Mutating a nanobody against ribosomal protein L7Ae

A histidine, set in a helical stretch among prolines, a methionine and glutamates, marks the site explored here on the 50S ribosomal protein L7Ae of Candidatus Lokiarchaeota. The binder was a 125-residue nanobody. All structures and changes in binding were predicted by computer, not measured.

Target sequence: MSYVDYDVPDALKNKVLDFVKNTVKKNGRIKKGMNECTKSIERSKAKLVVIASDISPAEIVMHLPPIAQEKKIPYVFVNTKAELGKAAEIHTPCSALAILEFDKSIEADFKEILKQTSNLRK

Starting nanobody: QVQLQESGGGLVQAGGSLRLSCAASGGTSSLYLMGWFRQAPGKEREFVAASYRNSVFRYYADSVRGRFTISRDNAKNTVYLEMNSLKPEDTAVYYCAAARRAVPGLLSPEAYAFWGQGTQVTVSS

Structure prediction before any mutation:
């Protein structure tokens, strides 16, 4: 059962991973893991939700796209939980994360990610 | 309290079609997830299909994918299951289920707080 509801080009996946990495490096705020990601969406604190595409069983994260869409919070897929964990600078795979705050110096990158994800989900 | 009422079950020949309906009443504005489970005699209740309030997000068990279609009319607080190309293996009691919150585990009955009484579907060969 697939929870990936749109295709993300590799270039955009790489931009997203770089943005996660730079958010951490520039003392931004992220919430890692399915439970924290869910809470951040429900509380409308998340600005972007990043979801790995290789999660099994899929039901672990399959609720994230619908709740993010209902809250009008952008969500995007990357290839693997291993690479998402690495981008977030943690020692374990990361199934999903929410970006809550980021340094203004990377705001242009954020806006570009939103523009591209919006175009793909139409 | 939320109440779910199924209808549309019956007897049908293999290859035939049925449409199940489930009407929800009582506090329904908070139902994020509505779906269908089924239980054949001697078997555990199994997931069939589910639809979120935003009906773009619909999920199916592999055994019914391509044959069954779930749809939802939020104005009527009703979920439907269109069952096509029915097989004897589809014979079961079909239960409507609903959840107020978006929780993980939509394939498991434990994720759903509200249940209908069930409607029998019998597919003869």
């Amino acid at each position: 059962m697939s929870y990936v509801d749109y295709d993300v080009p590799d270039a955009l996946k790489n931009k997203v991973l770089d943005f996660v990495k730079n958010t951490v490096k520039k003392n931004g705020r992220i919430k890692k893991g399915m439970n924290e990601c869910t809470k951040s969406i429900e509380r409308s604190k998340a600005k972007l939700v990043v979801i790995a595409s290789d999660i099994s069983p899929a039901e672990i994260v399959m609720h994230l796209p619908p709740i993010a869409q209902e809250k009008k919070i952008p969500y995007v897929f990357v290839n693997t939980k291993a690479e998402l964990g690495k981008a977030a600078e943690i020692h374990t795979p990361c199934s999903a994360l929410a970006i809550l705050e980021f340094d203004k110096s990377i705001e242009a990158d954020f806006k570009e990610i939103l523009k591209q994800t919006s175009n793909l989900r139409k | 309290q939320v109440q779910l009422q199924e209808s549309g079950g019956g007897l049908v020949q293999a290859g035939g079609s049925l449409r199940l309906s489930c009407a929800a009443s009582g506090g329904t504005s908070s139902l994020y997830l509505m779906g269908w489970f089924r239980q054949a005699p001697g078997k555990e209740r199994e997931f069939v299909a589910a639809s979120y309030r935003n009906s773009v997000f619909r999920y199916y068990a592999d055994s019914v994918r391509g044959r069954f279609t779930i749809s939802r009319d939020n104005a009527k607080n009703t979920v439907y299951l269109e069952m096509n190309s029915l097989k004897p293996e589809d014979t079961a009691v079909y239960y409507c289920a609903a959840a107020r919150r978006a929780v993980p585990g939509l394939l498991s009955p434990e994720a759903y707080a509200f249940w209908g009484q069930g409607t029998q579907v019998t597919v003869s060969s």

Residues are numbered sequentially along each chain, not by an antibody scheme. Every mutation was in the nanobody, and each candidate was built from and compared with the current lead, initially the starting sequence.

1. The first candidate combined Y32S in CDR1 with A99P, G105F and L106P in CDR3. Tyr32 had rested against the target's Glu70, Gly105 had grazed its Glu59, Leu106 had touched its Met62, and Ala99 had no steady partner. The set was computed to be favorable and became the current lead. Ser32 hydrogen-bonded to Glu70, Pro106 stayed on Met62, and Phe105 covered Glu59 and Ile60, adding a backbone-to-backbone hydrogen bond with Glu59. These gains may have outweighed the loss of the binder's Arg53 salt bridge to Glu70.

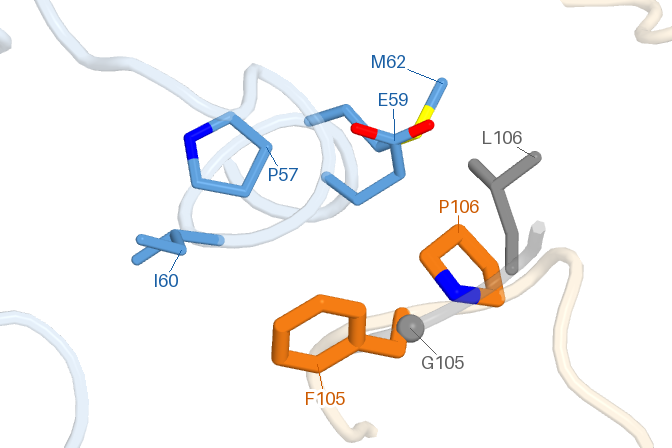
G105F and L106P near the target's Pro57, Glu59, Ile60 and Met62, with old side chains gray, new ones orange and target residues blue. Throughout, dashed lines are the polar contacts of just the one model drawn; a bond that most other predictions lack is treated as absent in the text.

2. F105G removed the ring lying on the target's Glu59 and Ile60. This reversal was computed to be unfavorable. Glycine kept the backbone hydrogen bond but lost the packing, suggesting that the ring itself had contributed to the first gain.

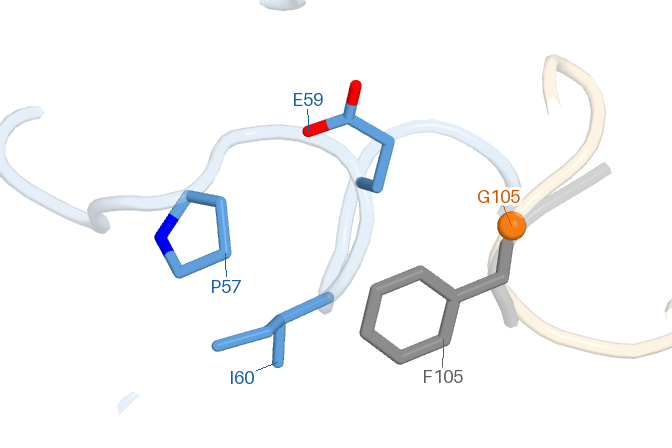
F105G beside the target's Pro57, Glu59 and Ile60.

3. F57M and Y59F altered CDR2. Phe57 had spanned the target's Asp5, Pro65, Pro66 and Gln69, while Tyr59 had touched its Met1 and Met62 and hydrogen-bonded to the Met62 backbone. The pair was computed to be strongly unfavorable. The binder's Met57 left the prolines for Tyr3 and Asp5, and Phe59 lacked the hydrogen bond. Aromatic rings stack well on proline, so losing that contact may have mattered.

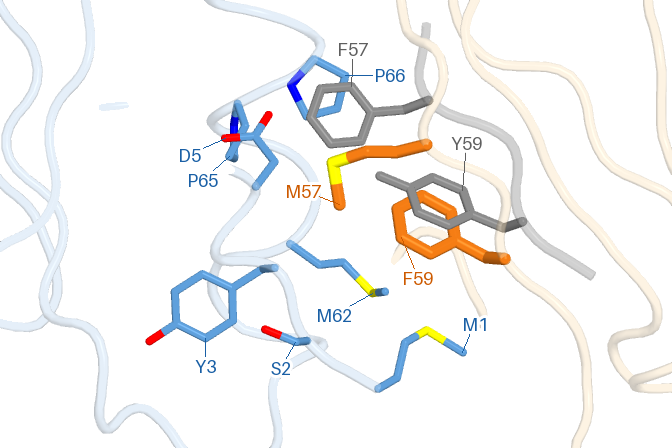
F57M and Y59F with the target's Met1, Tyr3, Asp5, Met62, Pro65 and Pro66.

4. F57N replaced the same ring over the target's prolines, and V103T changed a CDR3 valine that brushed its His63. Together they were computed to be very unfavorable, and no reliable pose emerged. A small polar amide probably covers prolines poorly, though neither mutation was isolated.

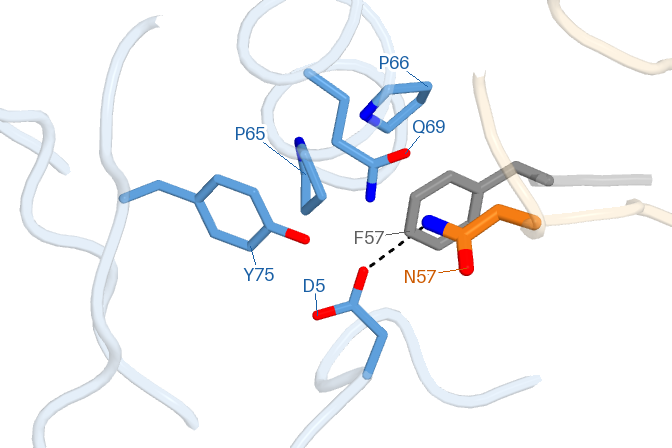
F57N near the target's Asp5, Pro65, Pro66 and Gln69.

5. V103R alone put a long, charged side chain where valine had skimmed the target's His63. The mutation was computed to be favorable and joined the current lead. Arginine also only skimmed His63, and the binder's Tyr59 lost its hydrogen bond, so the contacts did not explain the gain.

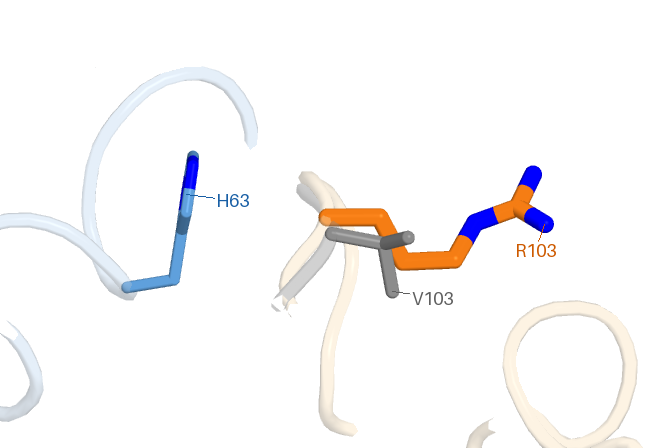
V103R beside the target's His63.

6. R53Q, N54D, S55T and Y59L rewrote CDR2. Arg53 and Asn54 had made backbone hydrogen bonds to the target's Glu70, Ser55 had touched its Pro66 and Gln69, and Tyr59 its Met62. The computed effect was highly unfavorable, with no dependable placement of the binder. Removing a positive charge and adding a negative one near Glu70 may have contributed.

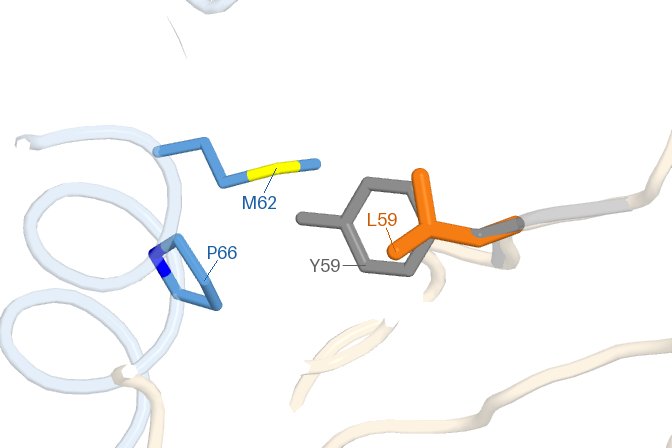
Y59L, overlaid on the current lead's pose, near the target's Met62 and Pro66.

7. F105M exchanged the ring on the target's Pro57, Glu59 and Ile60 for a flexible chain. It was computed to be unfavorable. Methionine held Glu59 and the backbone bond but missed Pro57 and Ile60, implying that this patch needed breadth as well as hydrophobicity.

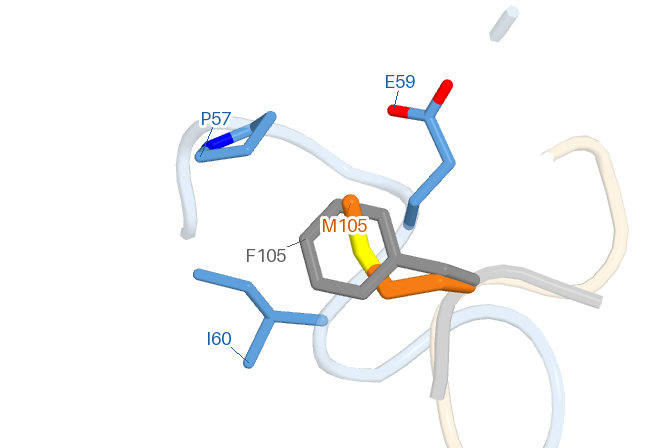
F105M with the target's Pro57, Glu59 and Ile60.

8. S32G, Y52W, F57I and L107Y touched every CDR. On the target, Ser32 had bonded to Glu70, Tyr52 had met His63, Pro66, Ile67 and Glu70, Phe57 had covered the prolines, and Leu107 had reached Met1 and Met62. This candidate was computed to be strongly unfavorable and could not be placed with confidence. With so many contacts altered, no single cause stood out.

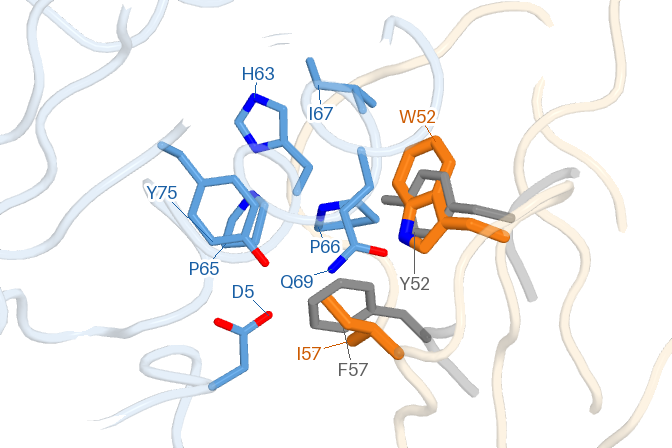
F57I and Y52W around the target's His63, Pro65, Pro66 and Ile67.

9. P104A and L107A trimmed CDR3, where Pro104 had nestled against the target's Met34, Ile60 and His63, and Leu107 against its Met1 and Met62. The double mutation was computed to be very unfavorable, leaving the pose uncertain. The alanines presumably buried less nonpolar surface, and losing proline may have loosened the loop.

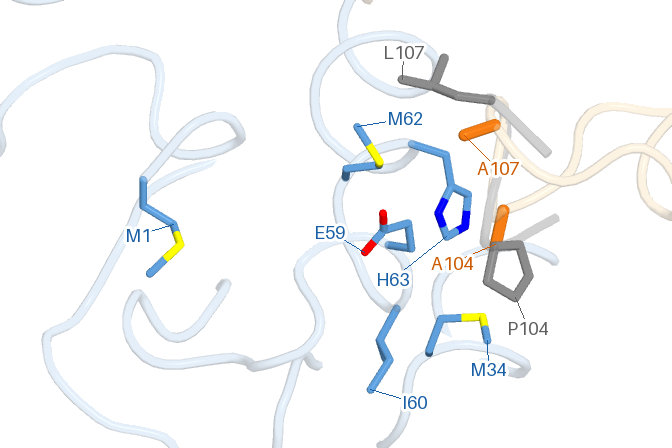
P104A and L107A near the target's Met1, Met34, Ile60, Met62 and His63.

10. S32R, S55N, F57Q and P104W came next. The old residues had met the target at Glu70, at Pro66 and Gln69, across the prolines, and at Met34, Ile60 and His63, respectively. The outcome was computed to be sharply unfavorable, and the pose shifted. Arg32 formed salt bridges with the target's Glu42 and Glu70, and Gln57 bonded to its Asp5, but Asn55 lost contact and Trp104 missed Ile60. New polar contacts apparently could not offset the altered fit.

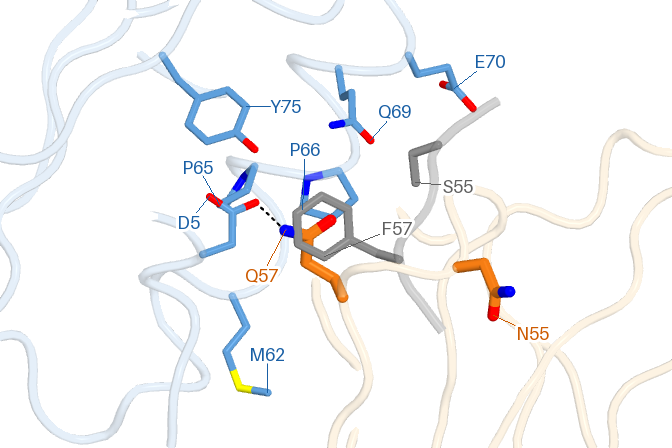
F57Q and S55N near the target's Asp5, Pro65, Pro66, Gln69 and Glu70.

11. P104H changed only the proline touching the target's Met34, Ile60 and His63. It was computed to be strongly unfavorable. Histidine missed Ile60, and the binder's nearby Ala102 let go of the target's Glu42 and Ile67, although Arg103 gained a salt bridge to Glu42. Proline probably both fitted this spot and shaped the loop.

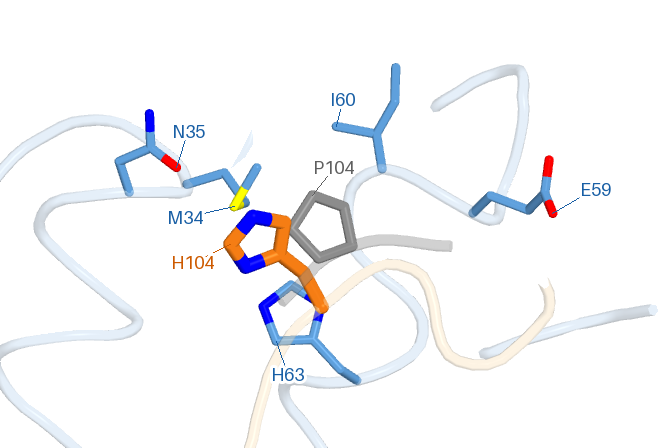
P104H beside the target's Met34, Ile60 and His63.

12. S55P replaced the CDR2 serine on the target's Pro66 and Gln69, and A113D changed a CDR3 alanine with no lasting target contact. This pair was computed to be strongly favorable and was carried into the current lead. Neither new residue steadily touched the target, but the binder's Asn54 now rested on Gln69 and hydrogen-bonded to it. Proline may have reshaped CDR2, though the contacts neither explained so large a gain nor separated the mutations.

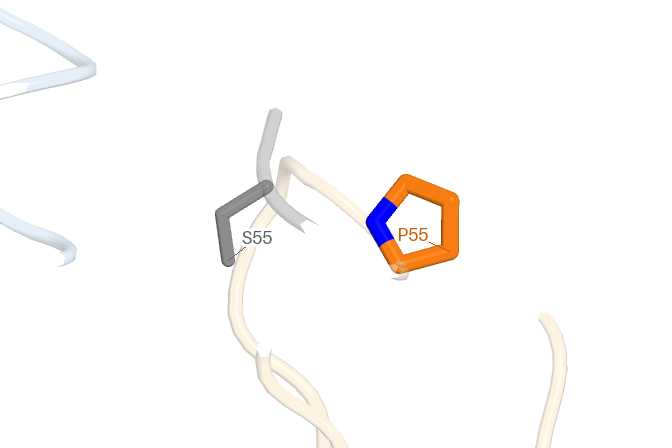
S55P, with the two binders superimposed and no target residue close enough to draw.

13. Y52K, N54S, A102H and L107V were tried together. On the target, Tyr52 had touched His63 and Pro66, Asn54 Gln69, Ala102 Glu42 and Ile67, and Leu107 Met1 and Met62. The combination was computed to be highly unfavorable, without a trustworthy pose. Losing the tyrosine ring or crowding the alanine's space could each have contributed.

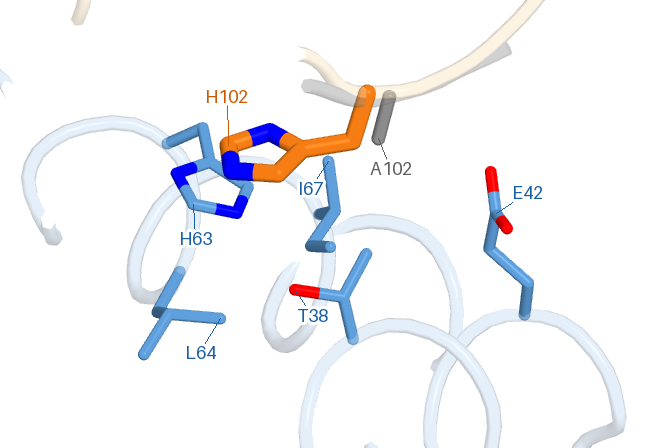
A102H, overlaid on the current lead's pose, among the target's Thr38, Glu42, His63 and Ile67.

14. Y52H put a smaller ring where tyrosine had met the target's His63 and Pro66. The computed change was strongly unfavorable. Histidine kept only Pro66, and the binder's Arg53 lost its backbone bond to the target's Glu70. Tyrosine's reach seemed to help seat CDR2.

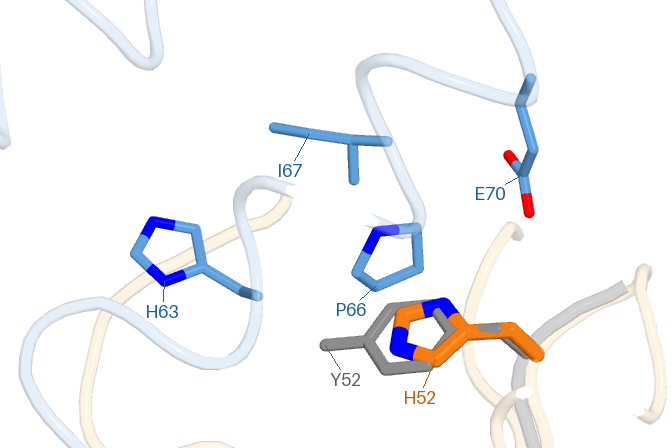
Y52H with the target's His63, Pro66, Ile67 and Glu70.

15. A102V and F105D altered CDR3. Ala102 had touched the target's Glu42 and Ile67, bonding to Glu42 through its backbone, while Phe105 had covered its Pro57, Glu59 and Ile60. They were computed to be very unfavorable. Val102 lost Glu42, and Asp105 gave up Pro57 and Ile60 while placing a negative charge beside Glu59, a likely repulsion.

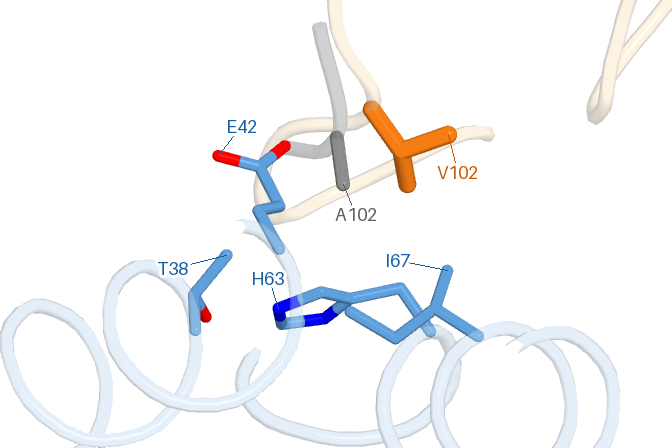
A102V among the target's Thr38, Glu42, His63 and Ile67.

16. F57V and F105R replaced the rings on the target's Pro65 and Pro66 and on its Pro57, Glu59 and Ile60. This too was computed to be strongly unfavorable. Val57 only grazed Pro66, and several CDR2 contacts disappeared. Arg105 formed a salt bridge with Glu59, which apparently could not compensate for the lost packing.

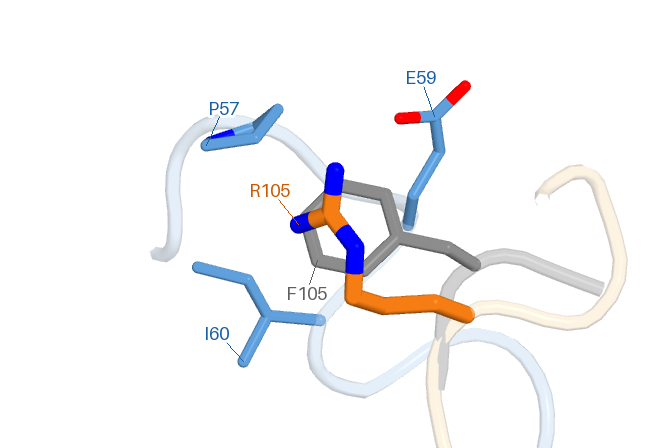
F105R beside the target's Pro57, Glu59 and Ile60.

17. A102T, F105W, P106Y and L107G remodelled CDR3. On the target, Ala102 had met Glu42 and Ile67, Phe105 the Ile60 patch, Pro106 Met62, and Leu107 Met1 and Met62. The set was computed to be highly unfavorable. Thr102 added a hydrogen bond to Glu42 and Tyr106 kept Met62, but Trp105 lost Ile60 and the backbone bond, and Gly107 made no steady contact. Those losses probably dominated.

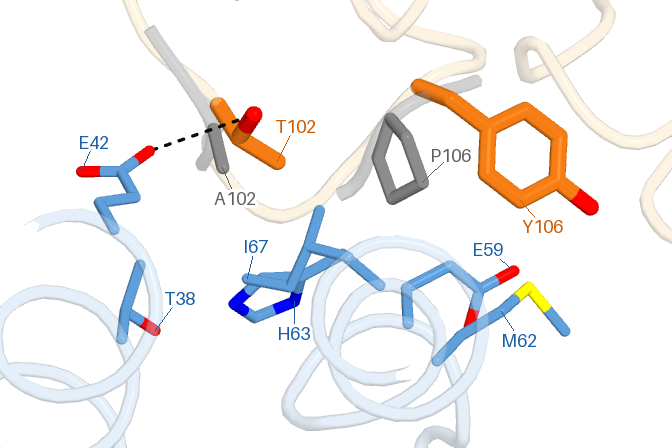
A102T and P106Y near the target's Glu42, Glu59, Met62, His63 and Ile67.

18. R103L, P104I, P106H and L107F changed the same loop. Arg103 had brushed the target's His63, Pro104 had touched its Met34, Ile60 and His63, and Pro106 and Leu107 had shared its Met62. The result was computed to be strongly unfavorable. Leu103 reached Glu42, but Ile104 kept only His63, His106 disengaged, and Phe107 moved to Glu59. The binder's Ala102 and Phe105 also lost their backbone bonds, suggesting a distorted loop.

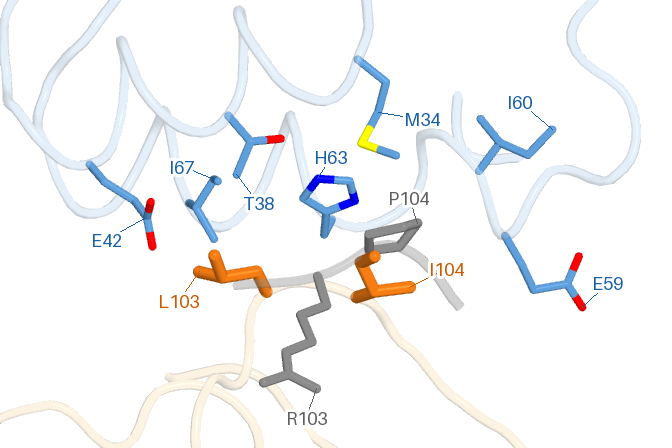
P104I and R103L near the target's Met34, Glu42, Ile60 and His63.

The best design was candidate 12, carrying Y32S, S55P, A99P, V103R, G105F, L106P and A113D. Its binding was computed to be far more favorable than that of the start, with a confidently predicted interface.

Final nanobody: QVQLQESGGGLVQAGGSLRLSCAASGGTSSLSLMGWFRQAPGKEREFVAASYRNPVFRYYADSVRGRFTISRDNAKNTVYLEMNSLKPEDTAVYYCAAPRRARPFPLSPEAYDFWGQGTQVTVSS

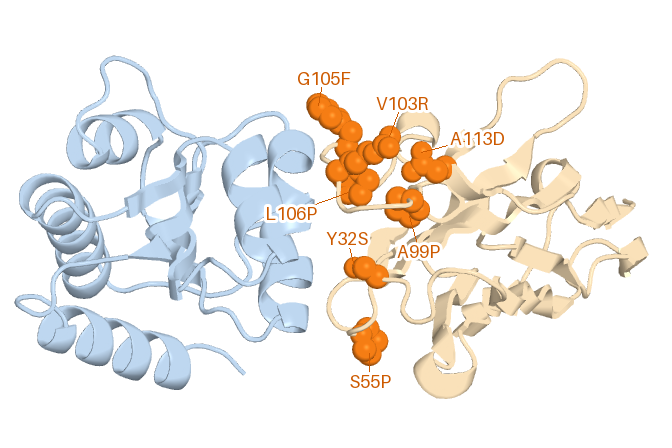
The whole final complex, with the target pale blue, the binder pale orange and side chains differing from the start as orange spheres.

For this target, the predictions favored close-fitting rings across the surface around its His63. Single mutations supported the binder's Tyr52 on His63 and Pro66, Pro104 against Met34, Ile60 and His63, and Phe105 over Pro57, Glu59 and Ile60. Combined mutations pointed less directly to Phe57 on the target's Pro65 and Pro66, a small Ala102 by its Glu42 and Ile67, and Tyr59, Pro106 and Leu107 around its Met62. The binder's Ser32, Arg53 backbone and Asn54 supplied hydrogen bonds to the target's Glu70 and Gln69. Arg103 and the Pro55 and Asp113 pair were also favored, for unclear reasons. The predictions argued against shrinking the aromatic side chains, replacing Pro104, placing an acid beside the target's Glu59, or trading nonpolar packing for salt bridges.